# Mutating an antibody Fv against a DUF2283 domain-containing protein

Target, a DUF2283 domain-containing protein from Methanomassiliicoccales: MDIVEGIVKKRLEALRSRGDGSSYEDDHMETECGTRGLIRITDRQGEVVGLEFIEPEDLWFDPDAVEEYAETLEDGISVTVIVPDEERLRAEATLREEVGREVKVLSYSEIGKLS

Starting antibody Fv: VH: DVQLQESGPSLVKPSQTLSLTCSVTGDSIKLYLLSWIRKFPGNRLEYMGYVVDDGGTYYNPSLKSRISITRDTSKNQYYLDLNSVTTEDTATYYCANNLFDYWGQGTLVTVSA VL: DIVLTQSPATLSVTPGNSVSLSCRASQSRSIPLHWYQQKSHESPRLLIKYVSRLESGIPSRFSGSGSGTDFTLSINSVETEDFGMYFCQQNRGNWVTFGGGTKLEIK

Predicted starting complex, target first:
């Protein structure tokens, strides 16, 4: 099992434990750095309210990924970026500088956090 | 935009602590991580470490027992302390932002008896 | 950890000629590589980010290329203002690595 796929599955379990009526769909994309994971969060009314990006090592640093986070936030959709533990501090600093304070950053070991 | 400037003594004696300040002006609300880098005689660059907004740090393992990087949010200042210096610590010291697109002008520190 | 090896250590060139500077990474990763210029008594200046993206205000005679472990900075028609040190840089997680540098000097 790819590391990112495992993280996506565990993150889905945590999110689904909320019992809030939201639906959660996962997706993935293969890259040279490994698998990139996505979780789409849809509310009871059918509106996409959040995207969670599970990034392999270094991919959150890609300018195209950074632009995607910014565009998602501009559409009123919440963004959480989940990165390897050793990248957590630098990723948070970088994304706050490039995207803004609204982006949330978690490490792989933090995927149990729901808020 | 962010502007960075290093300050501190230009001469430090062996065994003492080298202490430098990086002063930040401009749009400092966007500076979430500040790095220290030094350039030795002979033009070799060495990454020393960083501090982030909430005080989290990373230090180059080769310096970890001697280095401290801190910040004072009220003054928009960042500090480098390097303990127990030797002549091998003679270098030009720079602060830089996370992406290394903004650098201070550098300050030469000579360690000599 | 990534080690960046730059070659040659010194490159002598007559203004008007073109040059290529090499940076080789010890690991084959799709990790962004950046190039910096440092002239005497100046701070490093970012030239190229993300392998090939020219920074604003940098002359178009500079270009970058490469992938995997092998990266190149090219300067077409070197001008006298281009002489100085050139460094490549990568980071992985918390670790930041600079290459040993190439000195570009007048022949």
């Amino acid at each position: 099992m790819d590391i990112v796929e495992g993280i996506v599955k565990k993150r889905l379990e945590a999110l689904r434990s909320r019992g809030d009526g939201s639906s959660y769909e996962d997706d993935h994309m293969e890259t040279e750095c490994g698998t990139r994971g996505l979780i789409r969060i849809t509310d009871r009314q059918g509106e996409v309210v959040g995207l969670e990006f599970i990034e392999p090592e270094d991919l959150w640093f890609d300018p195209d990924a950074v632009e995607e986070y910014a565009e998602t936030l501009e559409d009123g959709i919440s963004v959480t970026v989940i990165v390897p533990d050793e990248e957590r501090l630098r990723a948070e600093a970088t994304l706050r500088e490039e995207v803004g304070r609204e982006v949330k950053v978690l490490s792989y070991s933090e995927i149990g956090k729901l808020s | 935009d962010v502007q960075l400037q290093e300050s501190g003594p230009s001469l430090v004696k062996p065994s003492q602590t080298l202490s430098l300040t990086c002063s930040v002006t401009g749009d400092s609300i966007k500076l979430y991580l500040l790095s220290w880098i030094r350039k030795f005689p002979g033009n070799r660059l060495e990454y020393m470490g960083y501090v982030v907004d909430d005080g989290g740090t990373y230090y180059n393992p080769s310096l970890k027992s001697r280095i401290s990087i801190t910040r004072d949010t009220s003054k928009n200042q960042y500090y480098l302390d390097l303990n127990s210096v030797t002549t091998e610590d003679t270098a030009t010291y720079y602060c830089a932002n996370n992406l290394f697109d903004y650098w201070g002008q550098g300050t030469l520190v000579t360690v000599s008896a | 950890d990534i080690v960046l090896t730059q070659s040659p250590a010194t490159l002598s060139v007559t203004p008007g000629n073109s040059v290529s500077l090499s940076c080789r990474a010890s690991q084959s990763r799709s990790i962004p590589l950046h190039w910096y210029q440092q002239k005497s008594h100046e701070s490093p200046r970012l030239l190229i980010k993300y392998v090939s993206r020219l920074e604003s205000g940098i002359p178009s005679r500079f270009s970058g290329s490469g992938s995997g472990t092998d990266f190149t900075l090219s300067i077409n028609s070197v001008e006298t203002e281009d002489f100085g040190m050139y460094f490549c840089q990568q980071n992985r997680g918390n670790w930041v690595t600079f290459g040993g540098g190439t000195k570009l000097e007048i022949k």

The site includes a helical stretch from Glu86 to Glu98, the nearby loop residue Arg101, and a patch where acidic Glu57 and Asp58 adjoin nonpolar Phe61 and Pro63. The heavy chain starts against the helix, and the light chain mostly against the patch. Antibody residues carry the prefix H: or L: and are numbered sequentially along each chain; target residues have no prefix. All structures and outcomes here are computed predictions, not measurements.

## 1. H:Asp53Tyr and L:Pro32Asn

With H:Asp53Tyr and L:Pro32Asn, the modelled interface deteriorates sharply from the starting design. Originally, H:Asp53 in CDR-H2 grazes Arg96, and L:Pro32 in CDR-L1 rests against Phe61. The candidate cannot be placed reliably, so the cost of losing the charge cannot be separated from that of losing the proline.

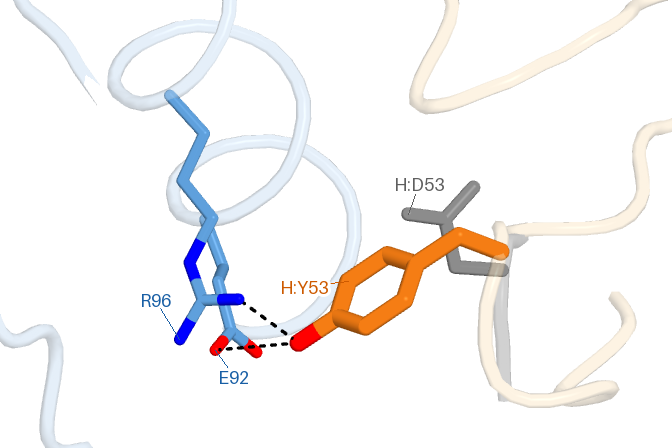
H:Asp53Tyr near Glu92 and Arg96, with the old side chain gray, the new one orange and target residues blue. Each close-up shows one of several predicted models, with close polar atoms joined by dashes; the discussion ignores those that don't recur across predictions.

## 2. H:Tyr32Asp and H:Val52Ile

Together, H:Tyr32Asp and H:Val52Ile are predicted to be highly deleterious. H:Tyr32 in CDR-H1 lies across Ala93, Arg96 and Glu97, while H:Val52 in CDR-H2 meets Leu89. No dependable pose emerges, but losing the broad ring or crowding Leu89 could each contribute.

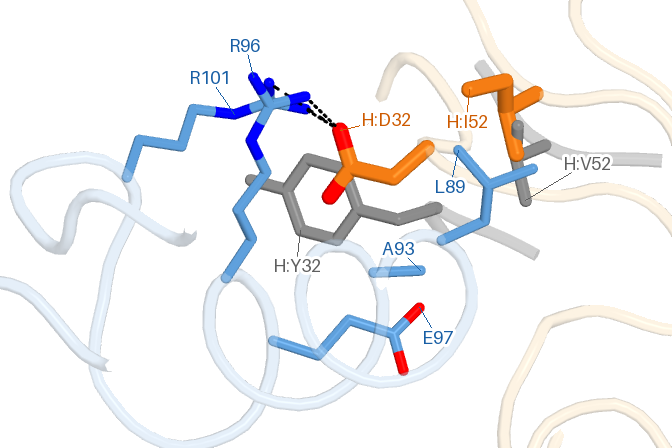
H:Tyr32Asp and H:Val52Ile with Leu89, Ala93, Arg96 and Glu97.

## 3. L:Ser30Asp and L:Asn94Asp

Introducing L:Ser30Asp and L:Asn94Asp greatly reduces predicted binding. L:Ser30 in CDR-L1 only brushes Cys33, whereas L:Asn94 in CDR-L3 hydrogen-bonds to the Glu86 backbone. The new arrangement is uncertain, though added negative charge plausibly suits this acidic surface poorly.

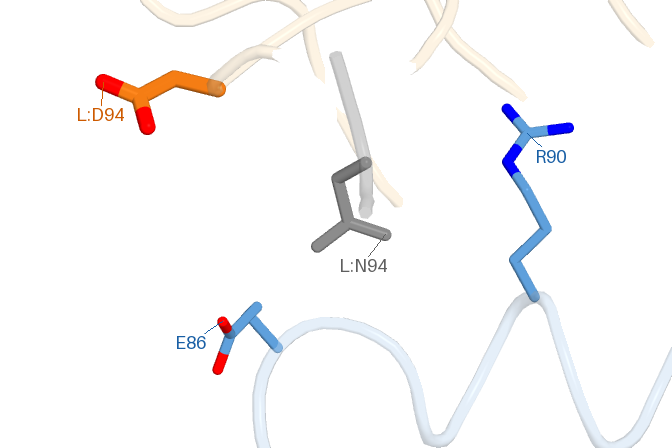
L:Asn94Asp near Glu86 and Arg90, with the variant laid onto the earlier design's pose.

## 4. H:Tyr50Arg and H:Leu99Arg

The candidate carrying H:Tyr50Arg and H:Leu99Arg is expected to be a much weaker binder. H:Tyr50 in CDR-H2 lies against Leu89 and Arg90, and H:Leu99 in CDR-H3 touches Glu98. An arginine beside Arg90 might be repelled, but the pose is too uncertain to confirm this.

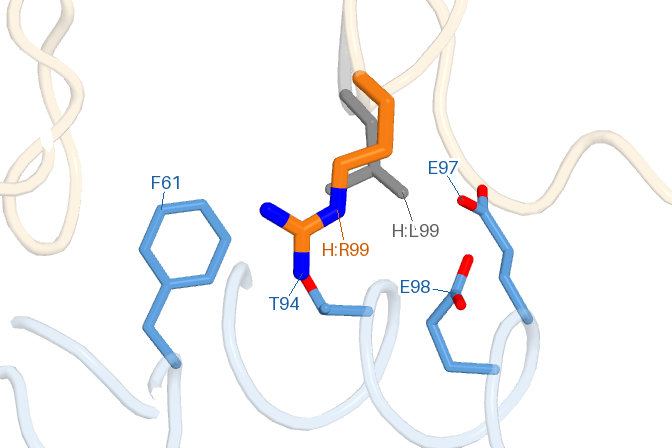
H:Leu99Arg near Thr94, Glu97 and Glu98, with the variant laid onto the earlier design's pose.

## 5. H:Leu31His and H:Leu33Glu

The CDR-H1 mutations H:Leu31His and H:Leu33Glu are predicted to be very harmful as a pair. H:Leu31 has no steady partner on the target, while H:Leu33 sits against Ala93. Burying a carboxylate beside that methyl group could be costly, although no reliable complex shows it.

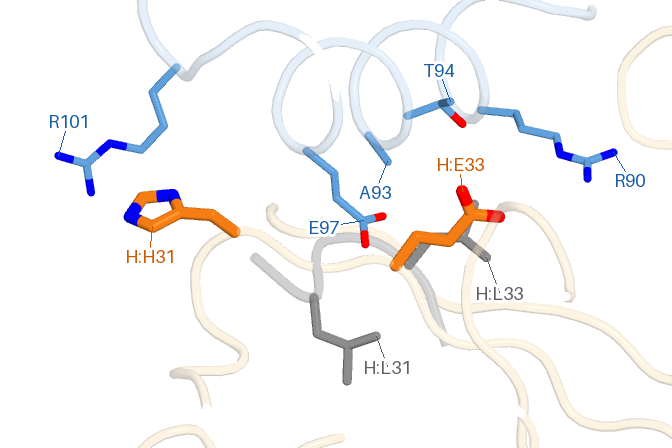
H:Leu33Glu and H:Leu31His with Arg90, Ala93, Thr94 and Glu97.

## 6. H:Asp53Glu and L:Gly93Ile

Predicted binding is reduced by H:Asp53Glu combined with L:Gly93Ile. H:Asp53 is at the edge of Arg96, and L:Gly93 in CDR-L3 skims Asp58, Glu86, Glu87 and Arg90. The candidate's placement is unresolved, but a branched, nonpolar side chain may fit badly among those charged residues.

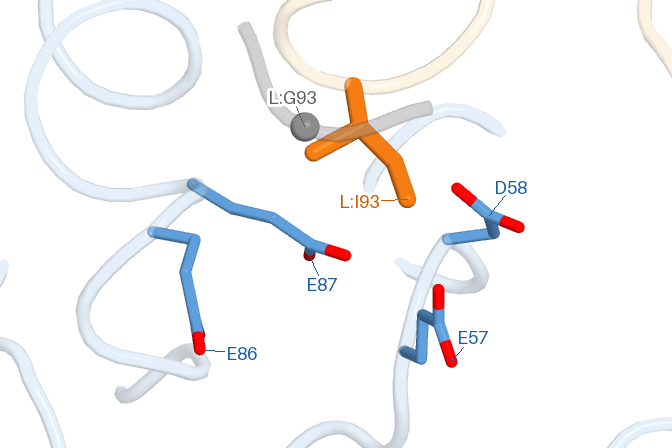
L:Gly93Ile with Glu57, Asp58, Glu86 and Glu87.

## 7. H:Tyr50Asn and L:Arg53Ser

After H:Tyr50Asn and L:Arg53Ser, the modelled interface deteriorates severely. Both shorten side chains that touch the target: H:Tyr50 at Leu89 and Arg90, and L:Arg53 of CDR-L2 at Pro63. Lost packing is a reasonable guess, though no trustworthy pose is available. The starting design remains the best design so far.

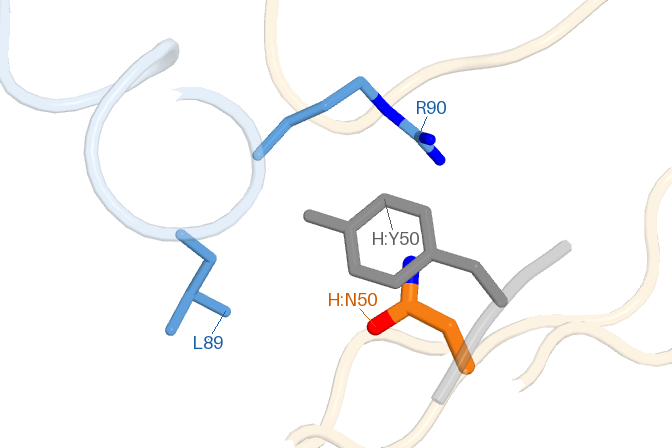
H:Tyr50Asn beside Leu89 and Arg90.

## 8. H:Asp54Glu and H:Leu99Arg

The combination of H:Asp54Glu and H:Leu99Arg is predicted to be beneficial. Where leucine merely touched Glu98, H:Arg99 forms a salt bridge with it. In CDR-H2, H:Asp54 had no steady contact, and H:Glu54 approaches the like-charged Glu92. L:Ile31 also loses contact with Asp58.

The salt bridge is the likeliest source of the gain, although neither mutation is tested alone. The result also points to H:Tyr50Arg as the liability in candidate 4. Both mutations are carried forward in the new best design so far.

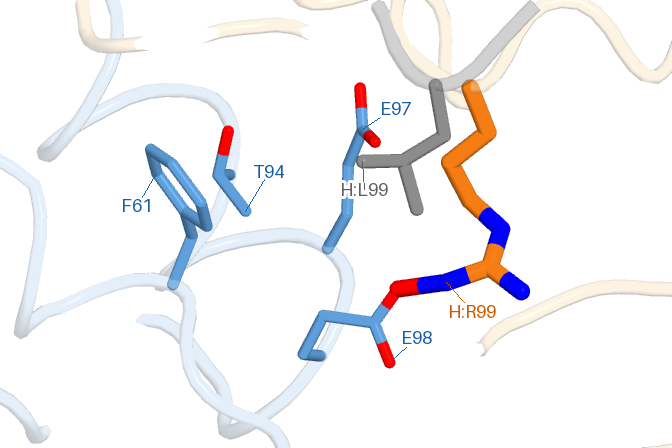
H:Leu99Arg with Phe61, Thr94, Glu97 and Glu98.

## 9. L:Asn94Asp

On its own, L:Asn94Asp gives what is expected to be a weaker binder than candidate 8. The hydrogen bond to the Glu86 backbone disappears, leaving only glancing contact with Glu86 and Arg90. Asparagine can donate a hydrogen bond to a backbone carbonyl and charged aspartate cannot, which probably explains the loss.

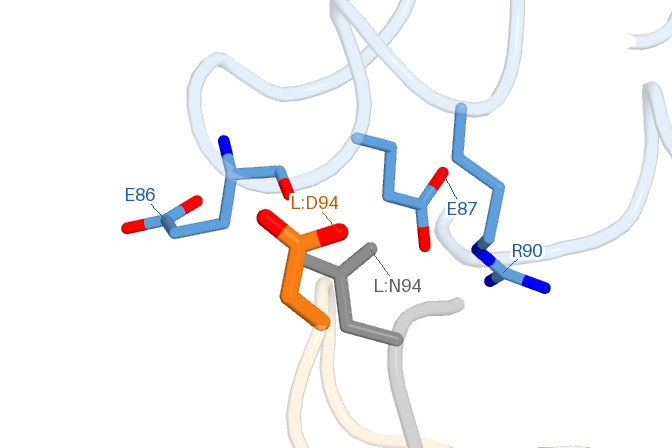
L:Asn94Asp near Glu86, Glu87 and Arg90.

## 10. L:Pro32Trp

L:Pro32Trp is predicted to be strongly deleterious. Proline fits against Phe61, whereas the tryptophan variant finds no convincing pose. The indole ring is probably too bulky for this space.

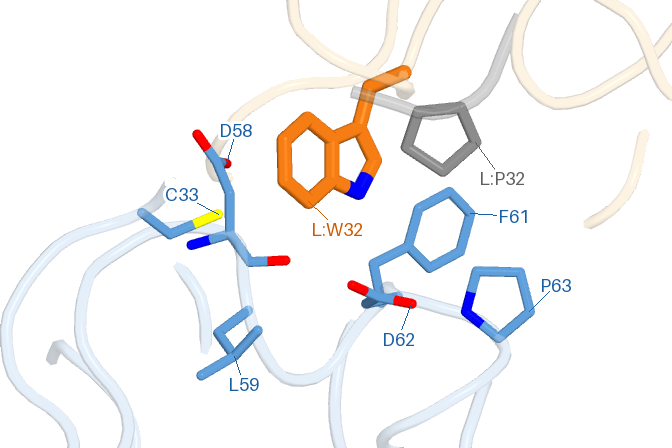
L:Pro32Trp with Asp58, Phe61, Asp62 and Pro63.

## 11. H:Asn98Phe and L:Gly93Arg

With H:Asn98Phe and L:Gly93Arg, predicted binding falls steeply. In the best design so far, H:Asn98 of CDR-H3 hydrogen-bonds to Arg90 and Thr94, and the L:Gly93 backbone bonds to Asp58. Phenylalanine lacks the amide's bonding groups, and arginine may crowd the glycine site. The complex is too uncertain to apportion the effect.

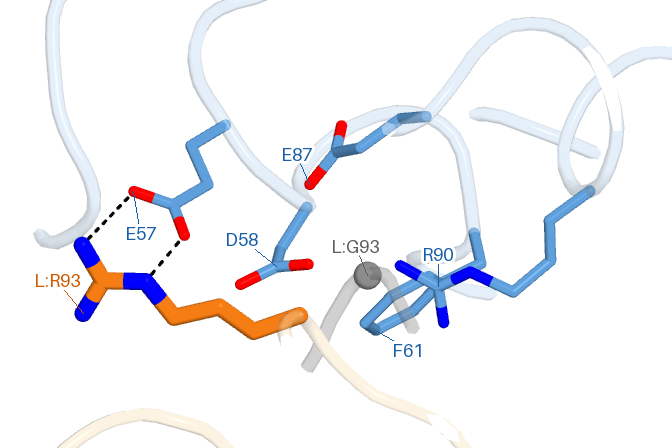
L:Gly93Arg with Glu57, Asp58, Glu87 and Arg90.

## 12. H:Asp53Glu

H:Asp53Glu alone improves the modelled interface. In candidate 8, H:Asp53 forms a salt bridge with Arg96; glutamate keeps it and also pairs with Arg101. The extra methylene apparently provides the necessary reach, which suggests that L:Gly93Ile drove the decline in candidate 6. This candidate becomes the best design so far.

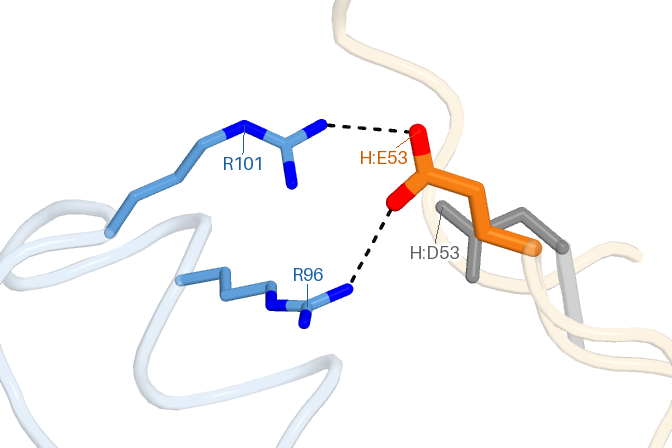
H:Asp53Glu with Arg96 and Arg101.

## 13. H:Leu31Ile and L:Pro32Leu

Adding H:Leu31Ile and L:Pro32Leu improves predicted binding. Neither residue at H:31 contacts the target steadily, and L:Leu32 meets Phe61 as proline did. Elsewhere, H:Arg99 gains a salt bridge with Glu97. Leucine may adapt well to the aromatic ring, but the contacts do not reveal which mutation matters. Both are kept in the best design so far.

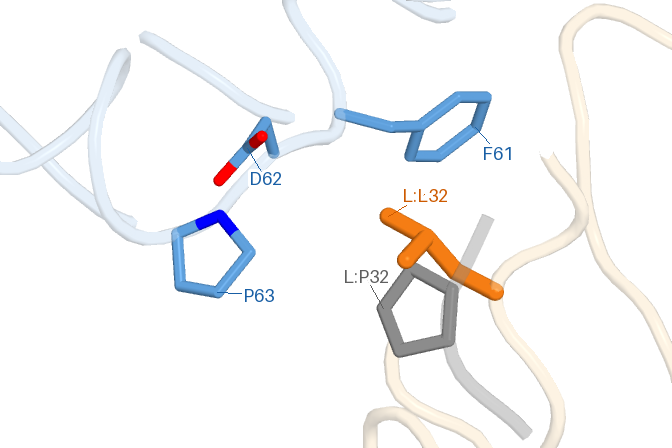
L:Pro32Leu beside Phe61, Asp62 and Pro63.

## 14. H:Tyr32Asp

By itself, H:Tyr32Asp is predicted to be harmful relative to candidate 13. Aspartate still touches Ala93 and Glu97 and gains a salt bridge with Arg101, but it gives up the tyrosine's contact with Arg96 and brings negative charge close to Glu97. H:Arg99 also loses its packing and salt bridge with Glu97. These costs appear to outweigh the new ion pair.

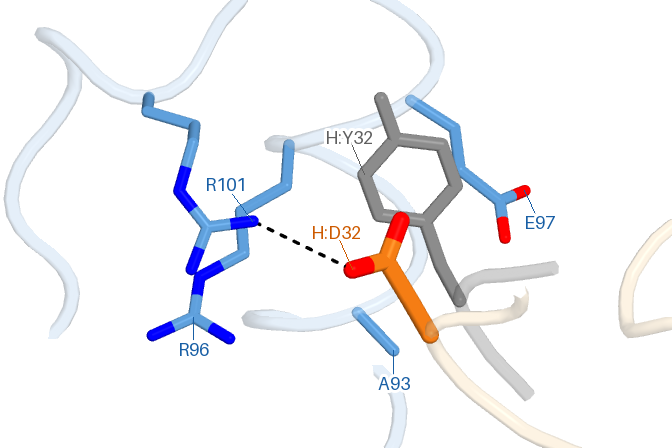
H:Tyr32Asp with Ala93, Arg96, Glu97 and Arg101.

## 15. L:Arg29Val

The modelled interface deteriorates greatly with L:Arg29Val. In CDR-L1, arginine forms salt bridges with Glu57 and Asp58, while the short, uncharged valine makes no lasting contact. L:Asn91 also loses touch with Phe61, suggesting that the arginine helps hold the neighbouring light-chain contacts in place.

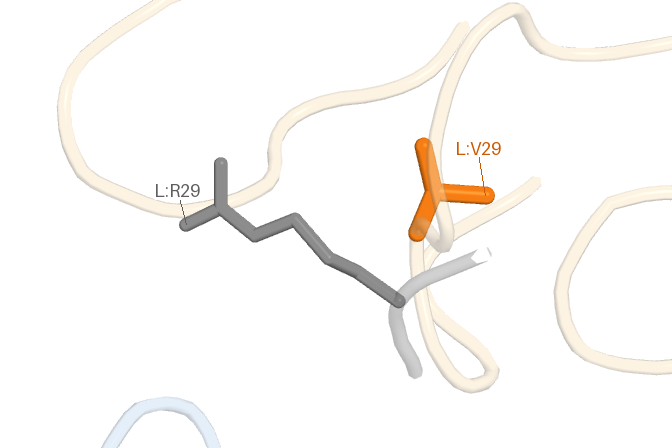
L:Arg29Val with the old binder laid onto the new pose, where no target residue is close enough to be drawn.

## 16. H:Tyr32Asp and L:Leu32Asn

Pairing H:Tyr32Asp with L:Leu32Asn yields what is expected to be a weaker binder. H:Asp32 retains contact with Ala93, Arg96 and Glu97 and pairs with Arg101. However, it again sits near the charge of Glu97, and H:Arg99 again loses that partner. L:Asn32 maintains contact with Phe61, so the aspartate is the likelier cause, as candidate 14 also suggests.

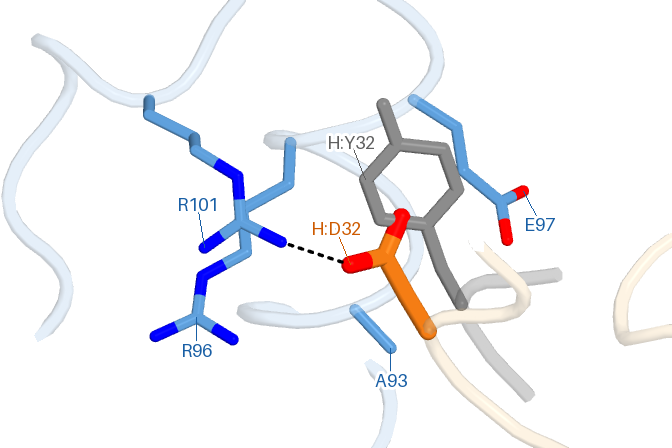
H:Tyr32Asp among Ala93, Arg96, Glu97 and Arg101.

## 17. L:Leu32Asn and L:Tyr50Phe

Predicted binding is essentially unchanged by L:Leu32Asn with L:Tyr50Phe. Asparagine touches Phe61 as leucine did. In CDR-L2, phenylalanine keeps the tyrosine's contact with Pro63 and also reaches Phe61, while L:Arg92 loses its salt bridge with Asp58. These changes may offset each other, and neither mutation is kept. The tolerance of asparagine here hints that H:Asp53Tyr was the larger problem in candidate 1.

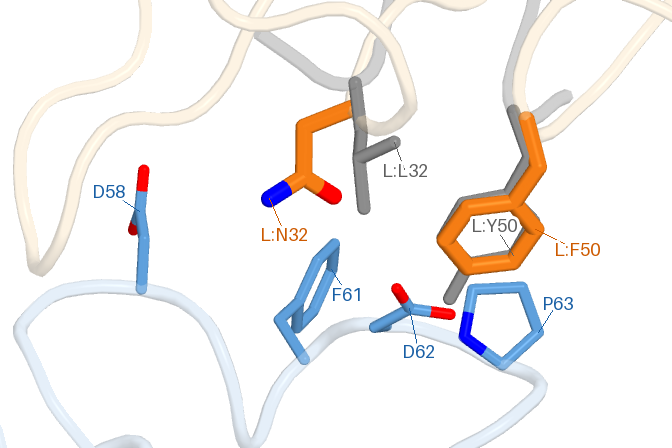
L:Tyr50Phe and L:Leu32Asn with Asp58, Phe61, Asp62 and Pro63.

## The resulting design

The best design overall is candidate 13: VH: DVQLQESGPSLVKPSQTLSLTCSVTGDSIKIYLLSWIRKFPGNRLEYMGYVVEEGGTYYNPSLKSRISITRDTSKNQYYLDLNSVTTEDTATYYCANNRFDYWGQGTLVTVSA VL: DIVLTQSPATLSVTPGNSVSLSCRASQSRSILLHWYQQKSHESPRLLIKYVSRLESGIPSRFSGSGSGTDFTLSINSVETEDFGMYFCQQNRGNWVTFGGGTKLEIK

It carries H:Leu31Ile, H:Asp53Glu, H:Asp54Glu, H:Leu99Arg and L:Pro32Leu. Its predicted binding is greatly improved over the start, although the modelled interface is only moderately confident. H:Glu54 pairs with Arg96 in this model but remains near Glu92, and H:Lys30 lies near the like-charged Arg101.

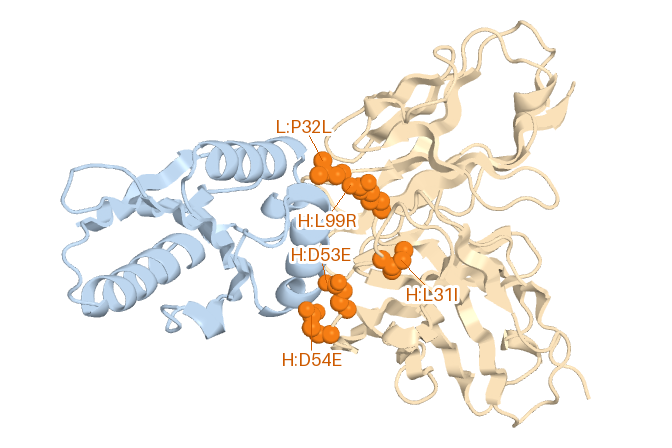
The whole final complex, with the target pale blue, the binder pale orange and side chains that differ from the start as orange spheres.

## What the predictions favor against this target

The predictions favor long side chains that complement each local charge: arginine at L:29 for Glu57 and Asp58, glutamate at H:53 for Arg96 and Arg101, and arginine at H:99 for Glu97 and Glu98. The first two are supported by single mutations, the last only in combination.

Along the helix, the models favor tyrosine at H:32 and an asparagine at L:94 that can bond to the Glu86 backbone. Paired mutations give more tentative support for keeping H:Tyr50 and H:Leu33 over Leu89, Arg90 and Ala93, the hydrogen-bonding H:Asn98, and the compact L:Gly93. Near Phe61 and Pro63, a modest-sized residue at L:32 and an aromatic ring at L:50 appear suitable.

The predictions argue against aspartate at H:32 or L:94, tryptophan at L:32, and losing the arginine at L:29. A new salt bridge appears insufficient when it also brings like charges together and disrupts a neighbouring pair.